Minibinder substitutions against an EthD domain-containing protein

The binder covers a surface of helices, strands and an adjoining loop on its target, an EthD domain-containing protein from Eurotiales. Charged and nonpolar side chains share this surface.

Target sequence: MGRVKILKMPVRAVLILYRKPGLSPEQFKTHCENHVQLIKRLTGDDSPLSHRRSYIARKELGNDDDKSKITTTERNPTTPAEVVVGQQSDFDFDAYAELTFASQEAVRAYRAKTQVPEIAAEIAADEEKFMDRAKMSIAFLGDIIENTKA

Starting binder sequence: SEAREIVELAKRDPIEAVDRAMELLRTKYKSPELLEKMRAYRRAFGKLKREGKLTPSLRRDAAAAIGLAFNELAEAGRGVEPVEVDMSDASFFA

In silico complex, binder last:
Amino acid sequence: MGRVKILKMPVRAVLILYRKPGLSPEQFKTHCENHVQLIKRLTGDDSPLSHRRSYIARKELGNDDDKSKITTTERNPTTPAEVVVGQQSDFDFDAYAELTFASQEAVRAYRAKTQVPEIAAEIAADEEKFMDRAKMSIAFLGDIIENTKA
Amino acid sequence: SEAREIVELAKRDPIEAVDRAMELLRTKYKSPELLEKMRAYRRAFGKLKREGKLTPSLRRDAAAAIGLAFNELAEAGRGVEPVEVDMSDASFFA
């Protein structure tokens, strides 16, 4: 790897998303992927450099499953997460997304576009189809430090 | 306060709420910038209503948007008491 100059201060945010009650995880994913395309269209050149969506892996319990032996939650009563460590309630959200922007100026430009009232209304109306909008959360990430196997 | 009453009205009727906000911005607070913003909200809420998309959730979002606009005046020291805004209702830009 050659020398890498980092003259930018990239900004990253994480979003935690819950599906609207009554939707399956697959319906949520389908709507969410369409929503991302809508955002890209509405924001154009102000779109983030990167928008990654990560969906919690879930099992759909059927009639053949012994539900008395399977831990679930009120939010996900028939679609438990495939938890390796922790509790089902730790993974009640359906997806997290990561947005990466080149700079704080890029974040401001993106937000200025999405906060135009007509655009904001269109985004919100689309979210209403698939998201539990009261439970969405967004936070900025600090340092992102990664080891990768060579 | 008047701002708080308008924000509560918006949860039932965003159009009436924004019309009342515009009157205050024209007469009492005399803020052309926020008046222009309220006109944009009026257009957006009107479109949602005409399309049958003004759900209770979106009316709460409208209330939050109006509340945040009044809080801009409060922050600028224009004699507005800050209005409580439930940030879970302020998801217009998420």

The 94-residue binder meets the target through its third and fourth helices, the loop between them and its C-terminal tail. All structures and binding outcomes here are computational estimates, and none has been measured. Each mutant is made from and compared with the current lead, initially the starting design.

1. Q: In the binder's tail, Ser88 grazes target Arg133 and Ala134, while Asp89 has no steady partner. What does S88R/D89Y do? A: Predicted affinity is much higher, and this mutant becomes the current lead. The binder shifts, with Arg88 hydrogen-bonding to the target's Ala134 backbone and resting against Ala134 and Met136. Tyr89 lies against target Arg133, and binder Tyr41 bonds to the target's Gln115 backbone. Better anchoring of the tail is the likely reason, though this mutant cannot separate the two substitutions.

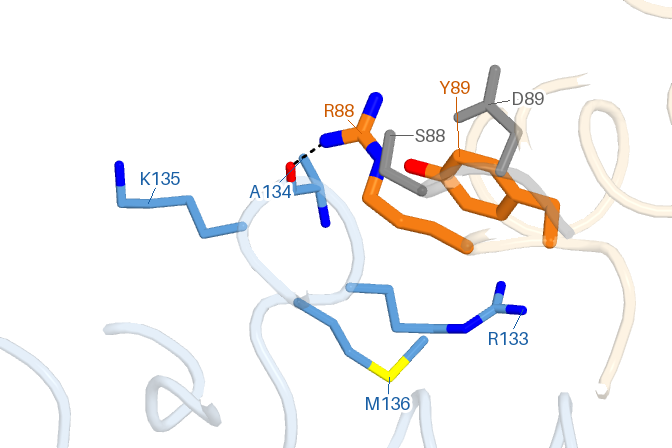
S88R/D89Y near target Arg133, Ala134 and Met136, with the old binder laid onto the new pose, old side chains gray, new ones orange and target residues blue. Dashes in these pictures mark polar contacts in a single prediction; a bond that most other predictions lack is treated as absent in the text.

2. Q: The binder's last residue, Ala94, only brushes target His35 and Ile39. How does A94H fare? A: It is expected to be a stronger binder and is carried forward. His94 contacts and hydrogen-bonds to target Glu127, while its backbone bonds to target Tyr110. The imidazole probably helps by giving the carboxylate a partner that a methyl group cannot provide.

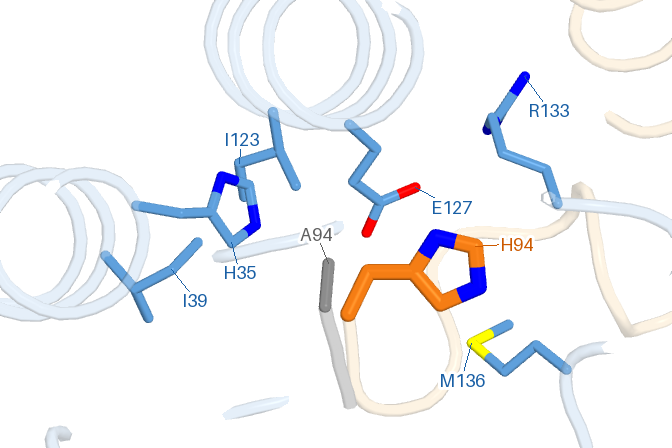
A94H with target His35, Ile39, Ile123 and Glu127.

3. Q: Leu58, on the binder's fourth helix, rests against target Ala124, Ala125 and Glu128. What follows from L58K? A: Predicted affinity is far lower, so leucine stays. The mutant cannot be placed reliably on the target. A charged side chain plausibly suits the nonpolar alanine patch poorly, even with a glutamate nearby.

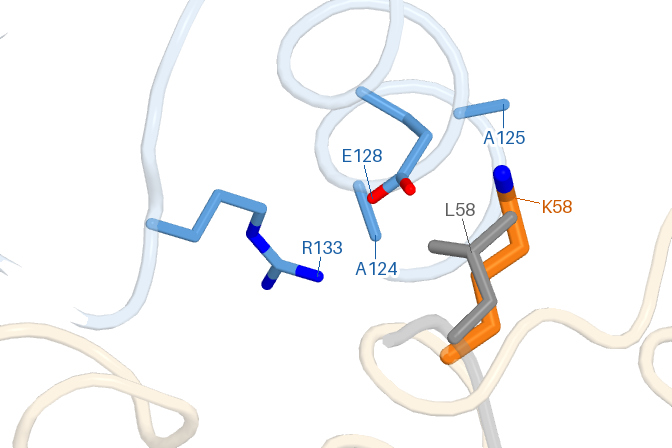
L58K with target Ala124, Ala125 and Glu128.

4. Q: The backbone of tail residue Ser91 hydrogen-bonds to target Thr114. What is the effect of S91T? A: A much weaker binder is expected, and serine is kept. Thr91 instead touches target Met136 and Ile138. Binder His94 gains a backbone bond to target Arg111, but Leu58, Phe92 and Phe93 lose contact with target Glu128, Phe140 and Leu99, respectively. The branched side chain may force the tail into a less suitable shape.

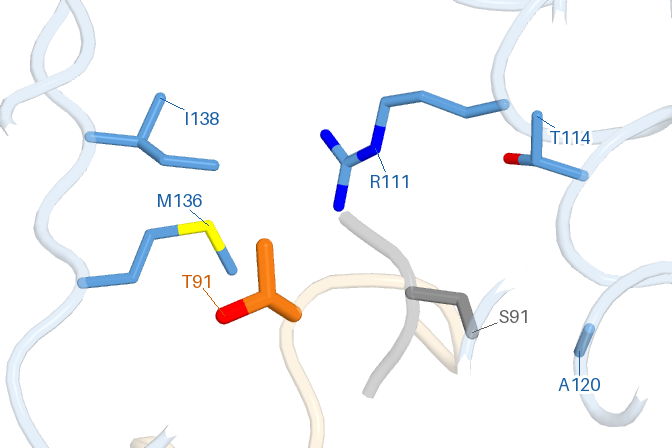
S91T with target Thr114, Met136 and Ile138.

5. Q: Phe93 in the tail nestles among target Ala13, Leu99, Phe101, Val107, Tyr110, Ile138 and Phe140. How does F93I compare? A: Its predicted affinity is much lower, leaving the current lead unchanged. Ile93 touches only target Leu15 and Ile138, and binder Ser91 loses its bond to Thr114. Although hydrophobic, isoleucine probably cannot fill this pocket as the larger, flat ring does.

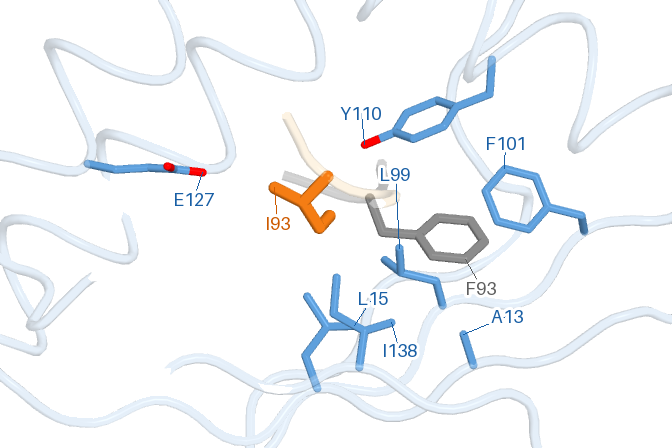
F93I with target Leu15, Leu99, Phe101, Tyr110 and Ile138.

6. Q: Binder Arg88 lies against target Ala134 and bonds to its backbone. What happens with R88A? A: This mutant is expected to be a far weaker binder and is set aside. Ala88 merely skims target Arg133, while binder Tyr89 loses its contact with Arg133 and Ser91 its bond to Thr114. Arginine's reach and hydrogen bonding appear to help hold the neighboring tail in place.

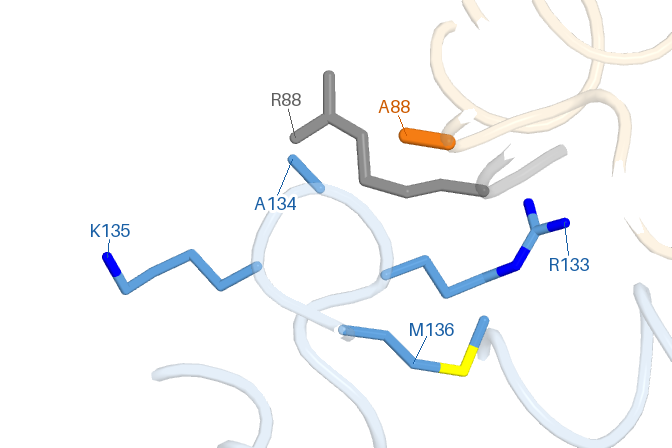
R88A with target Arg133, Ala134 and Met136.

7. Q: Ser57, on the binder's fourth helix, hydrogen-bonds to target Glu128 and Arg133. What does S57F bring? A: Predicted affinity is much lower, and Ser57 remains. No dependable model of the complex emerges. Phenylalanine lacks the hydroxyl for those bonds and is probably too bulky for this charged spot.

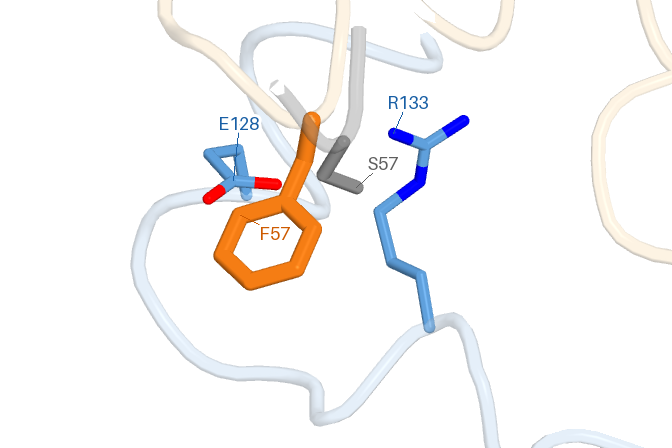
S57F with target Glu128 and Arg133.

8. Q: Tyr89 in the tail leans on target Arg133. What comes of removing its hydroxyl with Y89F? A: The result is expected to be a much weaker binder, so tyrosine stays. Phe89 still touches target Arg133 and also reaches Ala134. The hydroxyl seems to matter, but these contacts do not explain why.

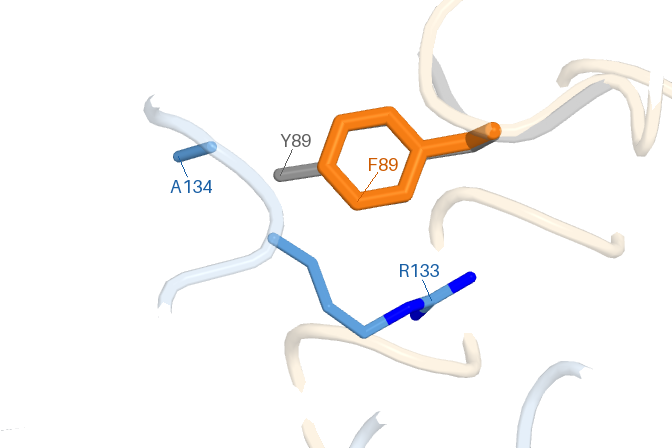
Y89F with target Arg133 and Ala134.

9. Q: Binder Thr55, in the loop before the fourth helix, contacts and hydrogen-bonds to target Glu128, while His94 bonds to target Glu127 and Tyr110. How does T55N/H94Y fare? A: Predicted affinity is lower, and neither substitution is kept. Asn55 preserves the Glu128 contacts, whereas Tyr94 gives up histidine's bonds and rests on target Arg111. Binder Ser91 loses its bond to Thr114, and Phe92 parts from target Arg111 and Phe140. Position 94 is the likelier cause, although neither change is tested alone.

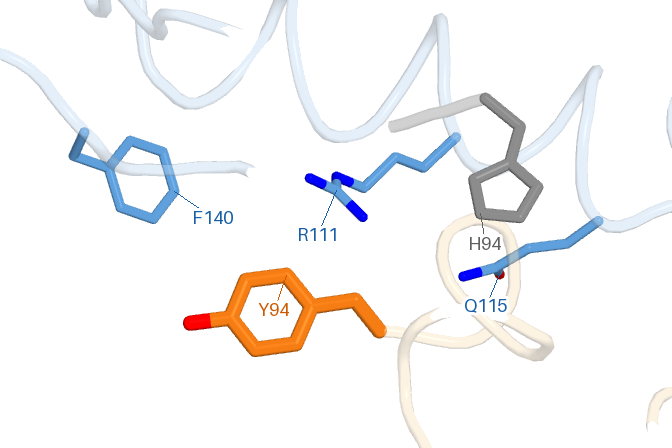
H94Y with target Arg111, Gln115 and Phe140, the old binder laid onto the new pose.

10. Q: Tyr41, on the binder's third helix, sits against target Pro117. What does Y41V do? A: A weaker binder is expected, so the current lead stands. Valine scarcely reaches Pro117, and the binder shifts. Its Ala44, Leu48 and Lys53 now meet target Pro117, Ala121 and Ala125, but Leu58, Ser91 and Phe92 lose contacts with target Ala125, Thr114 and Arg111, respectively. A broad ring against proline may help set the helix's position.

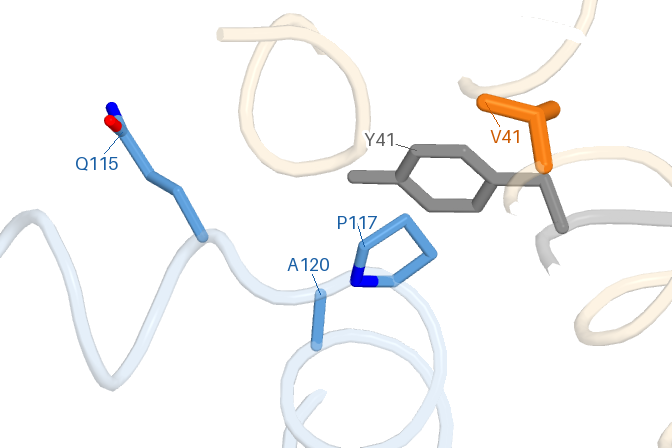
Y41V with target Gln115, Pro117 and Ala120.

11. Q: Binder Tyr89 lies against target Arg133. What is the effect of Y89R? A: Predicted affinity is far lower, and tyrosine is retained. Arg89 puts a positive charge close to Arg133, making repulsion a likely contributor, though charge cannot explain the earlier phenylalanine result. Binder Ala44 gains contact with target Glu118, but Thr55 lets go of Glu128 and Arg88 no longer rests against Ala134.

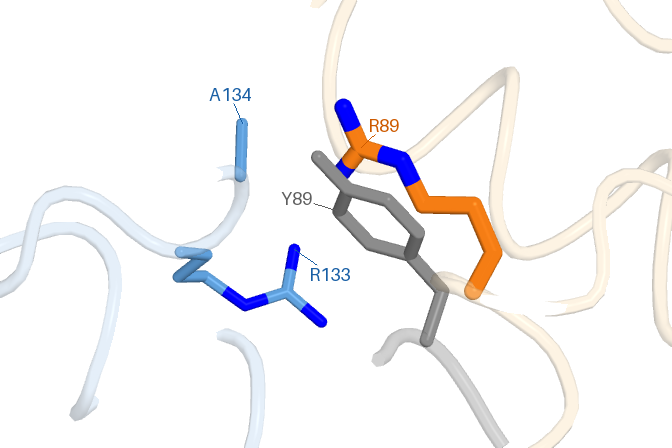
Y89R with target Arg133 and Ala134.

12. Q: Phe92 in the tail contacts target Arg111 and Phe140. What follows from F92G? A: Predicted affinity is higher, making this mutant the current lead. The Gly92 backbone takes over from Ser91 in bonding to target Thr114. Binder Ala90 gains a backbone bond to target Gln115 and Phe93 reaches Arg111, although Leu58 loses touch with Glu128. Glycine's flexibility probably lets the tail settle along the target helix.

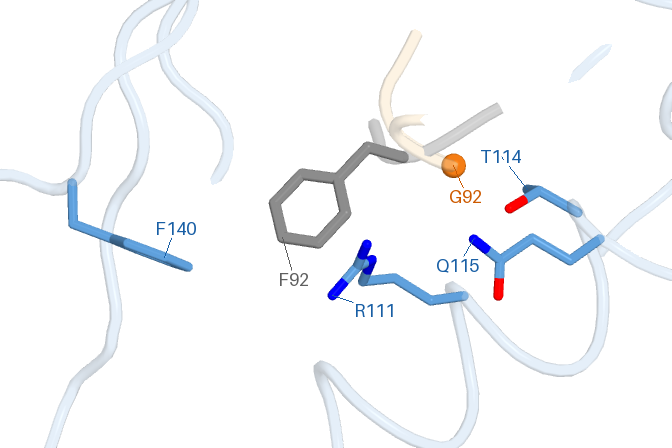
F92G with target Arg111, Thr114, Gln115 and Phe140.

13. Q: Binder Thr55 touches and hydrogen-bonds to target Glu128, and the Ala90 backbone bonds to target Gln115. How does T55Y/A90L compare? A: It is expected to be a much weaker binder and is dropped. Tyr55 rests on target Ala125 and Glu128 without the hydrogen bond, and Leu90 only grazes target Ala120. Binder Leu48 gains contacts with Ala121 and Ala125, but the backbone bonds from positions 90 to 92 disappear. Lost hydrogen bonds may outweigh the added packing, with either substitution potentially responsible.

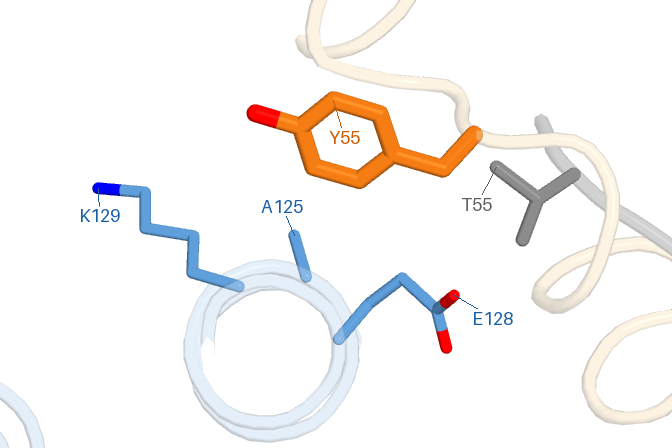
T55Y with target Ala125, Glu128 and Lys129.

14. Q: Arg50, on the binder's third helix, makes no lasting contact with the target. What happens with R50A? A: Predicted affinity is about the same, and the current lead keeps arginine. Ala50 also has no steady partner, suggesting that this position contributes little to the interface.

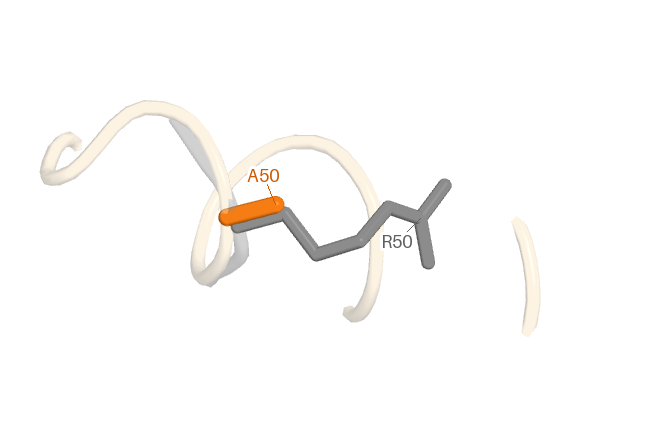
R50A, with no target residue near enough to be drawn.

15. Q: Asp61, on the binder's fourth helix, forms a salt bridge with target Arg133. What does D61E do? A: Predicted affinity is essentially unchanged, and aspartate stays. Glu61 keeps the bridge and touches target Ala124. Binder Ser57, Leu58 and Tyr89 gain contacts, while Ala90, Ser91 and Phe93 lose some. The preserved negative charge probably matters more than side-chain length.

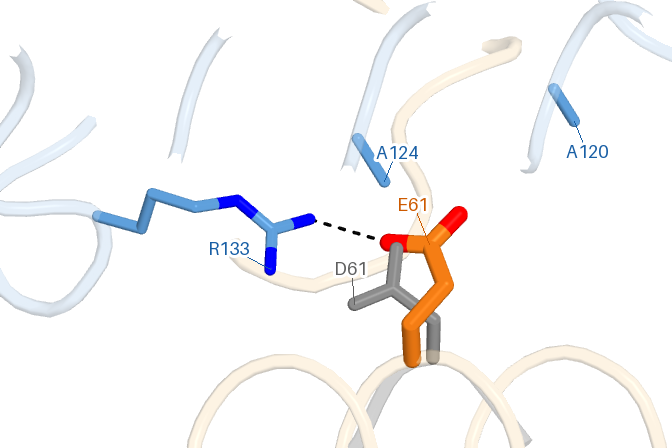
D61E with target Ala120, Ala124 and Arg133.

The best design in the series is mutant 12, which carries S88R/D89Y/F92G/A94H. Its interface is modelled with confidence, and its predicted affinity is much higher than that of the starting design.

Final binder sequence: SEAREIVELAKRDPIEAVDRAMELLRTKYKSPELLEKMRAYRRAFGKLKREGKLTPSLRRDAAAAIGLAFNELAEAGRGVEPVEVDMRYASGFH

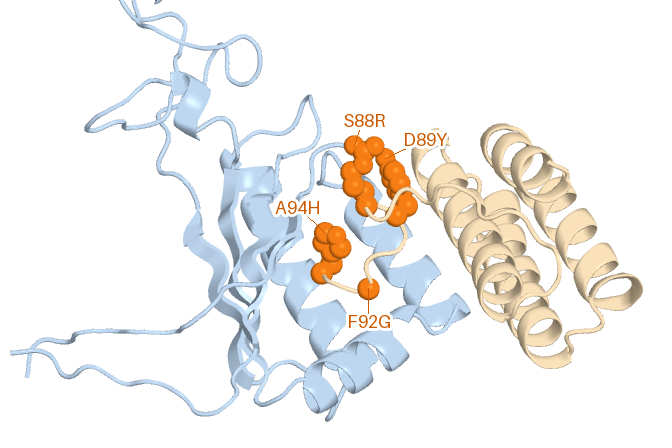
The whole final complex, with the target pale blue, the binder pale orange and the S88R/D89Y/F92G/A94H side chains as orange spheres.

Against this target, the predictions favor a closely fitted tail. Binder Phe93 supplies an aromatic ring for the pocket around target Phe101, Val107, Ile138 and Phe140. Arg88 reaches the target's Ala134 backbone, Tyr89 lies against target Arg133, and His94 offers a hydrogen bond to target Glu127. Between them, small residues (Ala90, Ser91 and Gly92) appear to let the tail's backbone bond to the target helix.

Elsewhere on the binder, the predictions favor a ring at position 41 against target Pro117, a nonpolar side chain at 58 on the alanine patch, and small hydrogen-bonding residues at 57 and probably 55 beside target Glu128. Either acidic residue serves at 61, opposite target Arg133. They argue against positive charge at 58 or 89, added bulk at 57 or 91, smaller side chains at 41, 88 or 93, and removal of the Tyr89 hydroxyl.